# Reshaping a nanobody against a phytoplasma DUF2963 protein

Our target was a DUF2963 domain-containing protein from Candidatus Phytoplasma sp. AldY-WA1, possibly just one domain of it: MKFKKHTRKHGYKIIEEYNSNNQLIKQTTYYTDDKTIWYITEYNEHGKLIKETTYNFDGTINCIKEFNEDKKIIKKTCYYFNYKTI

Our starting binder was this nanobody: QVQLVESGGGLVQAGGSLRLSCAASGRTFSIYTMGWFRQAPGKEREFVAAINWNRGSTYYADSVKGRFTISRDNAKNTVYLQMNSLKPEDTAVYYCAARAESDDGSTGGPLEYWGQGTQVTVSS

This is the structural model for those sequences.
């Protein structure tokens, strides 16, 4: 049974999602406005970090990083948000 | 691995102006956001202003809009906070903060760095 847990660490709002085995699969951490997402971390069924998405203050994605089991980046996609120059 | 040093604080009369500076050093290439927070005695630290590093877009708390301006100098890895029309309620320790991408997954998220703070006192 999948469930969400609302918590707060060092003043930051955090939403954690757990699988039926009580393992953390996703964490959403907010900026201090409690509304704008700062970053999301995702975990596989073995508790290993597999993905991190960071956000700018405007709610647009800054970077997406994917990791191997040794916590090394295997893929990194960063976005330039100046659409006038693309 | 990023150090932040604030300067420019001081004592000023209401209606006056101050300009704060925050110089970043170390692994500054990974910084994607810088900003200012403040903490008055007995109060929680609160957001003041932020700038997205690559895009230059700026954000302000409602209490400072129209009075404060955040800007940056990428060549110097420095952000500034121009504070105009200062009020006694702006009295606080002002902190510079930076958010940066980590080099691997060991931290479980991006990195956050804080300066030591600079005192701003606005007398009536």
């Amino acid at each position: 049974m999948k469930f969400k847990k609302h918590t707060r660490k060092h003043g930051y709002k955090i939403i954690e999602e757990y699988n039926s085995n009580n393992q953390l699969i996703k964490q959403t951490t907010y900026y201090t406005d409690d509304k704008t997402i700062w970053y999301i971390t995702e975990y596989n069924e073995h508790g290993k970090l597999i993905k991190e998405t960071t956000y700018n203050f405007d709610g647009t994605i800054n970077c997406i990083k994917e990791f191997n089991e040794d916590k090394k980046i295997i893929k990194k996609t960063c976005y330039y948000f100046n659409y006038k120059t693309i | 691995q990023v150090q932040l040093v604030e300067s420019g604080g001081g004592l000023v009369q209401a209606g006056g102006s101050l300009r704060l500076s925050c110089a970043a050093s170390g692994r500054t290439f990974s910084i994607y956001t810088m900003g200012w927070f403040r903490q008055a005695p007995g109060k929680e630290r609160e957001f003041v202003a932020a700038i997205n590093w690559n895009r230059g877009s700026t954000y302000y708390a409602d209490s400072v809009k129209g009075r404060f301006t955040i800007s940056r100098d990428n060549a110097k890895n420095t952000v500034y906070l121009q504070m105009n029309s200062l009020k006694p309620e702006d009295t606080a320790v002002y902190y510079c903060a930076a958010r940066a991408e980590s080099d691997d997954g060991s931290t479980g998220g991006p990195l956050e760095y804080w300066g030591q703070g600079t005192q701003v006192t606005v007398s009536s």

The site lay across the target's strands and neighbouring loops. It offered aromatic side chains, including Tyr12, Tyr31, Trp38, Phe57, Tyr80 and Phe81, and charged ones, including Glu52, Asp58 and Lys65. The nanobody met it with all three CDR loops and part of its framework. I'll number residues sequentially along each chain, without an antibody numbering scheme.

Every structure and outcome here came from computation, with nothing measured by experiment. Each mutant was built on, and compared with, the best design so far, which I'll call the reference.

## A50G and G109S

Let's talk about A50G and G109S. Together they were predicted to hurt binding. In CDR2, Ala50 had rested against the target's Phe57, while in CDR3 the backbone of Gly109 had hydrogen-bonded to the target's Glu52. Removing a methyl group could have loosened one contact, and adding a side chain could have strained the other, but the mutant gave no reliable pose to inspect.

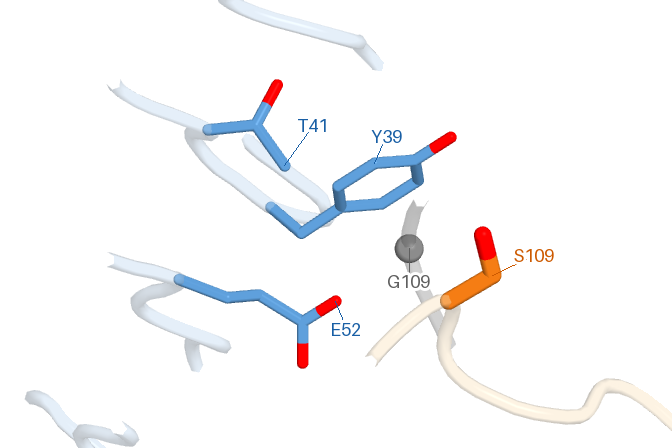
G109S near the target's Tyr39, Thr41 and Glu52, with the old side chain gray, the new one orange and target residues blue. Here and below, any dashes link polar atoms that lie close in one sampled model; only those that persist from model to model count as bonds in the text.

## N52D and Y59V

Against the reference, N52D with Y59V was predicted to make a far poorer binder. Both sat in CDR2, where Asn52 had hydrogen-bonded to the backbone of the target's Phe57, and Tyr59 had covered the target's Phe57 and Asp58. The mutant could not be placed with confidence. Aspartate lacks asparagine's hydrogen-bond donor and adds a negative charge, plausibly unwelcome near that acidic residue.

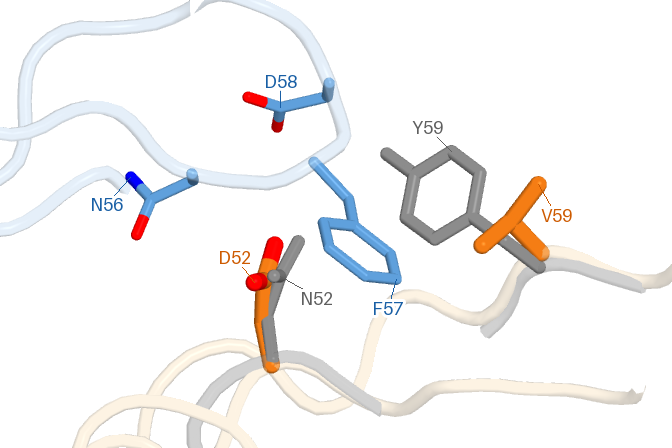
N52D and Y59V, overlaid on the earlier pose, beside the target's Asn56, Phe57 and Asp58.

## D103L and T107Y

It would seem that D103L and T107Y left predicted affinity lower. In CDR3, Asp103 had only grazed the target's Ile73, Thr107 had made no lasting contact, and neither replacement found a steady partner. Meanwhile, the binder's Ser102 lost its hydrogen bonds to the target's Lys65, so the cost may have come indirectly, through the loop's shape.

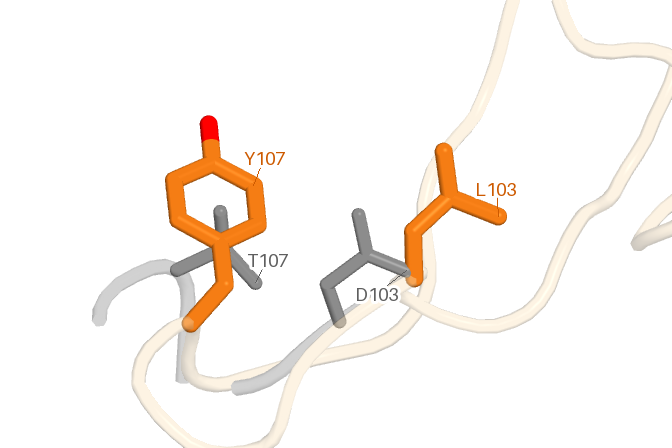
D103L and T107Y, with the old binder overlaid on the new pose and no target residue close enough to draw.

## Y59V and R99Y

Now let's talk about Y59V with R99Y. This pair was predicted to help binding greatly, and the mutant became the reference. In CDR3, Arg99 had hydrogen-bonded to the target's Tyr12 and leaned on its Tyr31 and Trp38. Tyr99 gave up the bond, kept both packing partners and also reached the target's Phe57. The smaller Val59 still covered the target's Phe57 and Asp58, though the binder's Ser102 lost a side-chain bond.

A ring among rings was an appealing explanation, but the two mutations shared the credit. Notice also that valine was evidently tolerable at 59, which cast suspicion on N52D in the earlier pair.

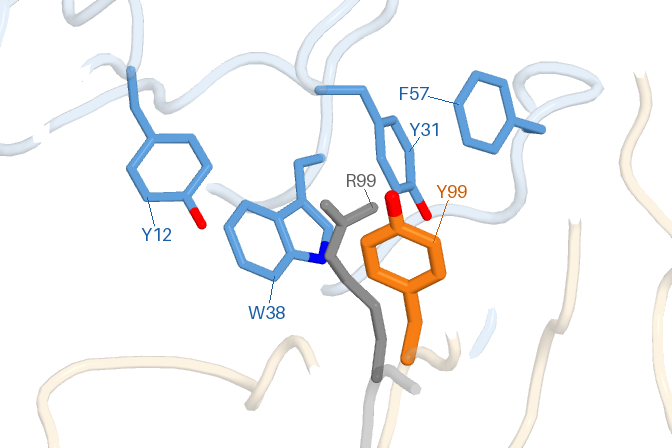
R99Y among the target's Tyr12, Tyr31, Trp38 and Phe57.

## R55G and Y99R

Set against this new reference, R55G with Y99R was predicted to yield a much poorer binder. In CDR2, Arg55 had formed a salt bridge with the target's Asp58, hydrogen-bonded to its Thr60 and touched its Tyr80. Glycine offered no side chain for any of that, and Y99R withdrew the ring from the aromatic patch. No dependable pose emerged, and either loss could have mattered.

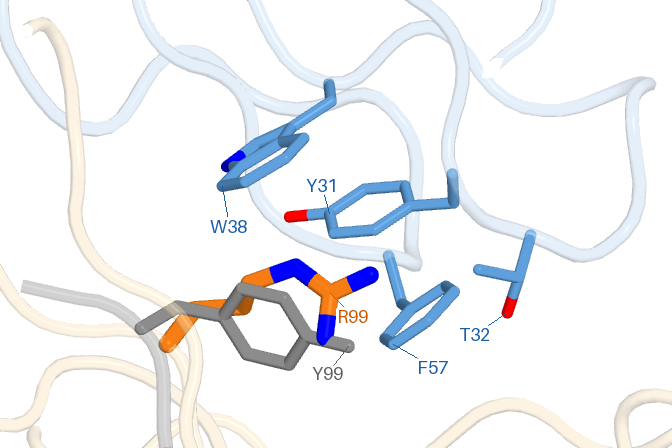
Y99R near the target's Tyr31, Thr32, Trp38 and Phe57.

## Y32F and N54H

It would seem that Y32F and N54H left predicted affinity higher, so this mutant became the reference. In CDR1, Phe32 gave up tyrosine's hydrogen bond to the target's Trp38 but stayed against its Asn62. In CDR2, Asn54 had touched only the target's Tyr80, whereas His54 lay against Phe81 too, perhaps because a flat ring suited that aromatic pair.

The neighbours adjusted as well. The binder's Asn52 switched its hydrogen bond from the target's Asn56 to Asp58, framework Phe47 reached the target's Asp33, and the binder's Arg55 let go of the target's Thr60.

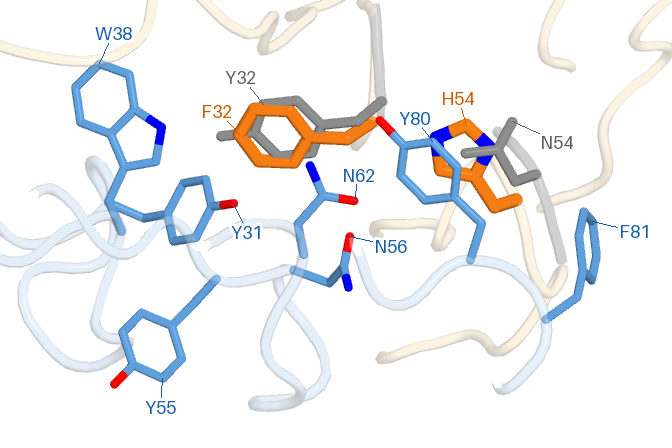
Y32F and N54H with the target's Trp38, Asn62, Tyr80 and Phe81.

## F32Y and G109V

Let's turn to F32Y and G109V, which were predicted to hurt binding. Tyr32 recovered its bond to the target's Trp38, and Val109 kept the backbone bond to the target's Glu52 while adding contact with its Tyr39. But the binder's Gly105 and Gly108 lost their backbone bonds to the target's Lys71 and Tyr39, respectively. Together with the earlier serine, this suggested that CDR3 sat best with no side chain at 109.

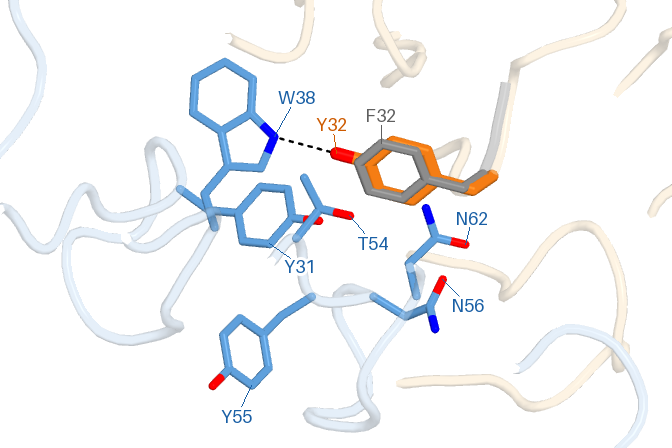
F32Y near the target's Trp38, Asn56 and Asn62.

## S57N and D104Q

Against the reference, S57N with D104Q was predicted to leave binding essentially unchanged, and we kept the reference. In CDR2, Ser57 had hydrogen-bonded to the target's Asp58, while Asn57 simply touched it. In CDR3, Asp104 had skimmed the target's Phe67, Lys71 and Ile73, and Gln104 made no steady contact. The backbone bonds from the binder's Gly105 and Gly108 vanished here too, so their loss alone need not explain a decline.

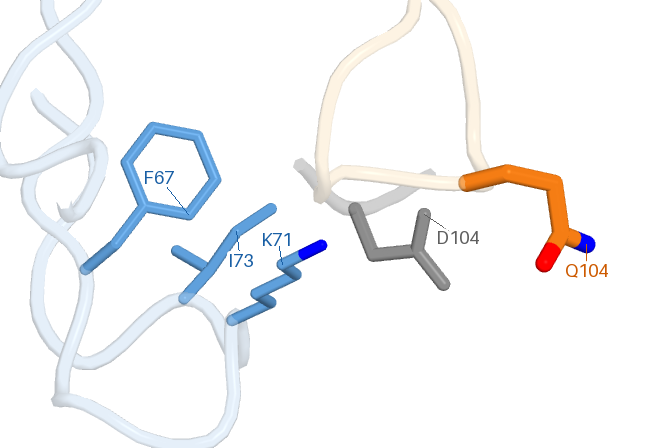
D104Q near the target's Phe67, Lys71 and Ile73.

## T33A and E112D

It would seem that T33A and E112D left predicted affinity far lower, with no trustworthy pose. Thr33 in CDR1 had made only glancing contacts. Glu112 in CDR3, however, had hydrogen-bonded to the target's Tyr12 and Thr32 and packed against its Tyr12 and Trp38. Aspartate carries the same charge on a shorter arm, so it may have fallen short of those partners.

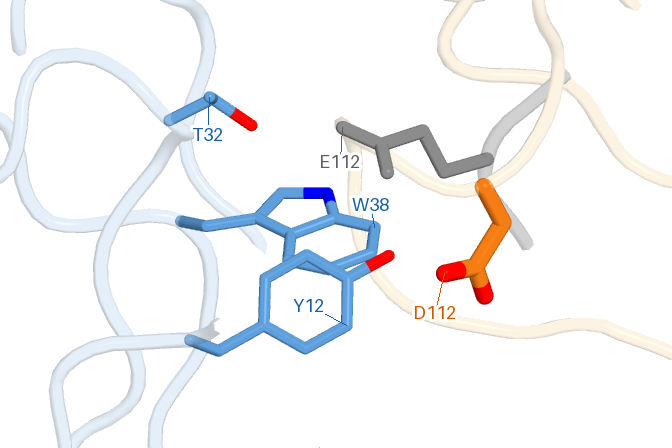
E112D, overlaid on the earlier pose, near the target's Tyr12, Thr32 and Trp38.

## H54N and V59Y

Let's consider H54N and V59Y, two returns to starting residues. They were predicted to hurt binding. Asn54 kept the target's Tyr80 but lost its Phe81, and Tyr59 touched the target's Phe57 without valine's additional contact with Asp58. Both positions covered less of the target, which plausibly accounted for the decline.

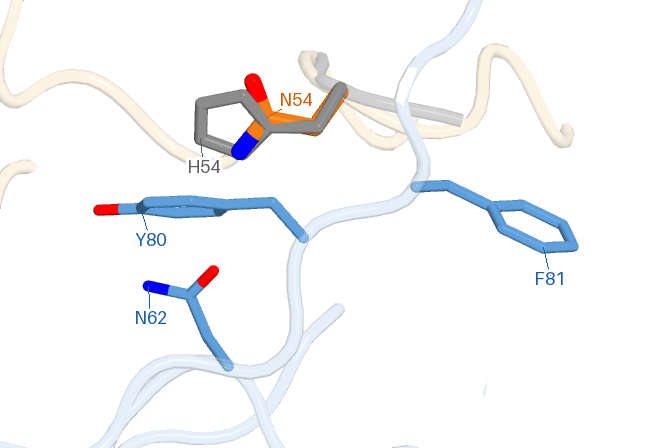
H54N near the target's Asn62, Tyr80 and Phe81.

## F32Y and N52D

Compared with the reference, F32Y with N52D was predicted to give a far poorer binder. Tyr32 again bonded to the target's Trp38, but Asp52 lost asparagine's bond to the target's Asp58 and scarcely reached its Asn56. The pose shifted, and CDR3 lost contacts with the target's Thr54, Lys65 and Lys71. Both mutants carrying Asp52 had now suffered badly, consistent with repulsion from the target's Asp58.

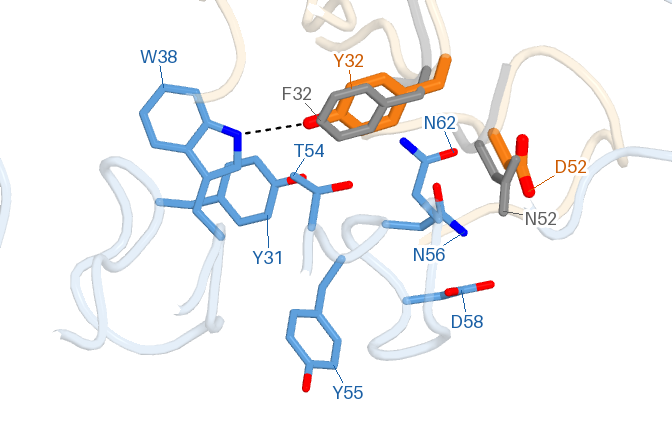
F32Y and N52D with the target's Trp38, Asn56, Asp58 and Asn62.

## Y99L and E112Y

It would seem that Y99L and E112Y left predicted affinity much lower. Tyr99 had lain against the target's Tyr31 and Trp38, and Glu112 had bonded to the target's Tyr12 and Thr32. Leucine removed a flat ring, while tyrosine replaced a carboxylate with a bulky one. Both probably disturbed the same aromatic patch, though the pose was too uncertain to tell.

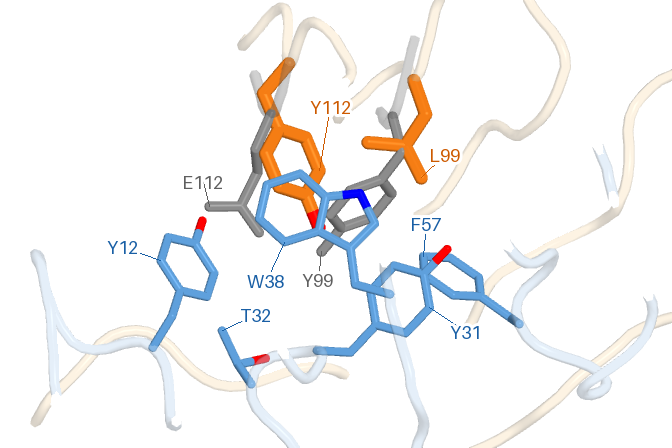
Y99L and E112Y near the target's Tyr12, Tyr31, Thr32, Trp38 and Phe57.

## T33A and V59Y

Let's talk about T33A with V59Y. The pair was predicted to hurt binding. Yet Ala33 packed against the target's Phe57, which threonine had only brushed, and Tyr59 added a hydrogen bond to the target's Asp58. The binder's Arg55 even regained its salt bridge. The contacts did not explain this result. Still, the drop was milder than with T33A and E112D, pointing toward Asp112 in that case.

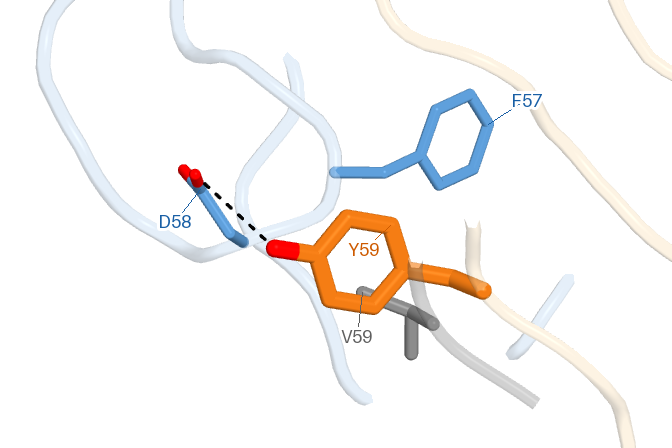
V59Y beside the target's Phe57 and Asp58.

## S102K and E112I

Against the reference, S102K with E112I was predicted to produce a much poorer binder. Ser102 had made a backbone bond to the target's Lys65, whereas Lys102 hardly touched it, perhaps because like charges repelled. Ile112 still packed against the target's Tyr12 and Trp38 but could not make glutamate's hydrogen bonds. Elsewhere, CDR3 traded backbone bonds for new contacts, including Thr107 against the target's Leu49 and Phe67, which apparently did not compensate.

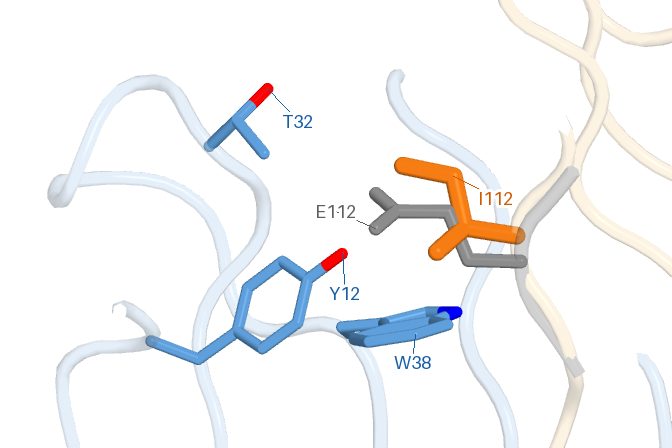
E112I near the target's Tyr12, Thr32 and Trp38.

## H54S and Y99F

It would seem that H54S and Y99F left predicted affinity lower. The small Ser54 barely reached the target's Tyr80 and Phe81, where histidine had packed. Phe99 preserved tyrosine's contacts with the target's Tyr31 and Trp38, though the binder's Glu112 lost its bond to the target's Thr32. The lost packing at 54 was the more visible explanation, but the missing hydroxyl at 99 may also have counted.

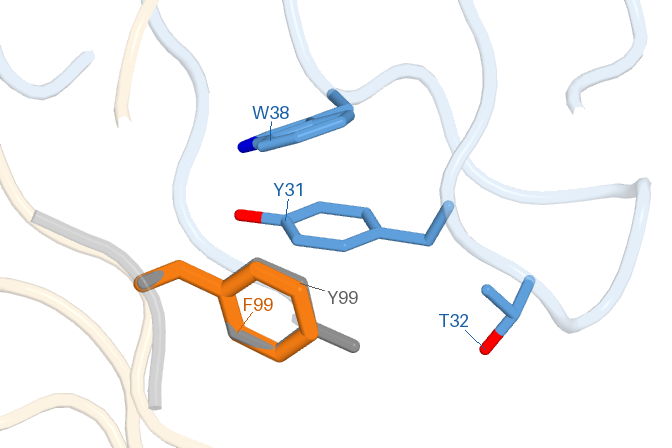
Y99F near the target's Tyr31, Thr32 and Trp38.

## G105V and G109S

Let's look at G105V and G109S, which were predicted to hurt binding severely. These CDR3 glycines had used their backbones to bond with the target's Lys71 and Glu52, respectively. Glycine permits bends and close approaches that other residues resist, so the side chains may have disrupted the loop. Without a convincing pose, that remained an inference.

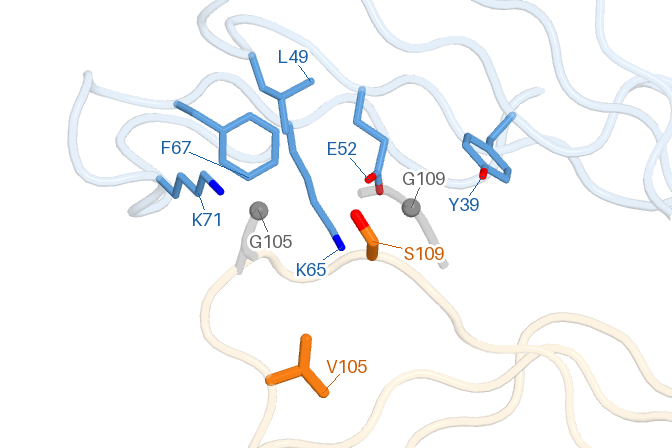
G105V and G109S, overlaid on the earlier pose, near the target's Tyr39, Glu52, Lys65 and Lys71.

## What this target wanted

The best design carried Y59V and R99Y, followed by Y32F and N54H. It had a confidently modelled interface and was predicted to bind far better than the start.

Here is its sequence: QVQLVESGGGLVQAGGSLRLSCAASGRTFSIFTMGWFRQAPGKEREFVAAINWHRGSTVYADSVKGRFTISRDNAKNTVYLQMNSLKPEDTAVYYCAAYAESDDGSTGGPLEYWGQGTQVTVSS

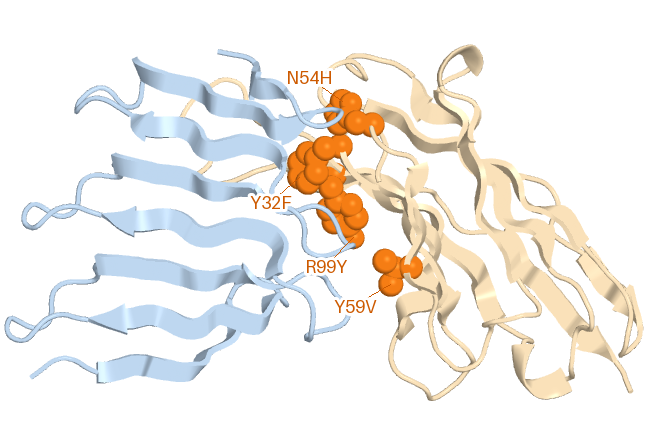
The final complex, with the target pale blue, the binder pale orange and the side chains that differ from the start as orange spheres.

Because mutations always came in pairs, these preferences were inferences. The predictions favored rings against the target's aromatic patches: Tyr99 on its Tyr31 and Trp38, and His54 on its Tyr80 and Phe81. They favored nonpolar Phe32 against the target's Asn62, and compact Ala50 and Val59, with framework Phe47, around its Phe57. Beside the target's Asp58, they preferred neutral Asn52, able to donate a hydrogen bond.

In CDR3, the predictions favored Glu112, with the reach and polarity to bond to the target's Tyr12 and Thr32, small Ser102 by its Lys65, and glycines at 105 and 109. The binder's Glu101, salt-bridged to the target's Lys65, and Pro110, against its Trp38 and Tyr39, also carried the interface but were never varied.

The predictions argued against like charges beside the target's Asp58 or Lys65, against a shorter or uncharged residue at binder position 112, and against adding bulk to the glycine-rich stretch of CDR3. And they did not reliably reward an extra hydrogen bond, so each new contact had to be judged with the rest of the interface in view.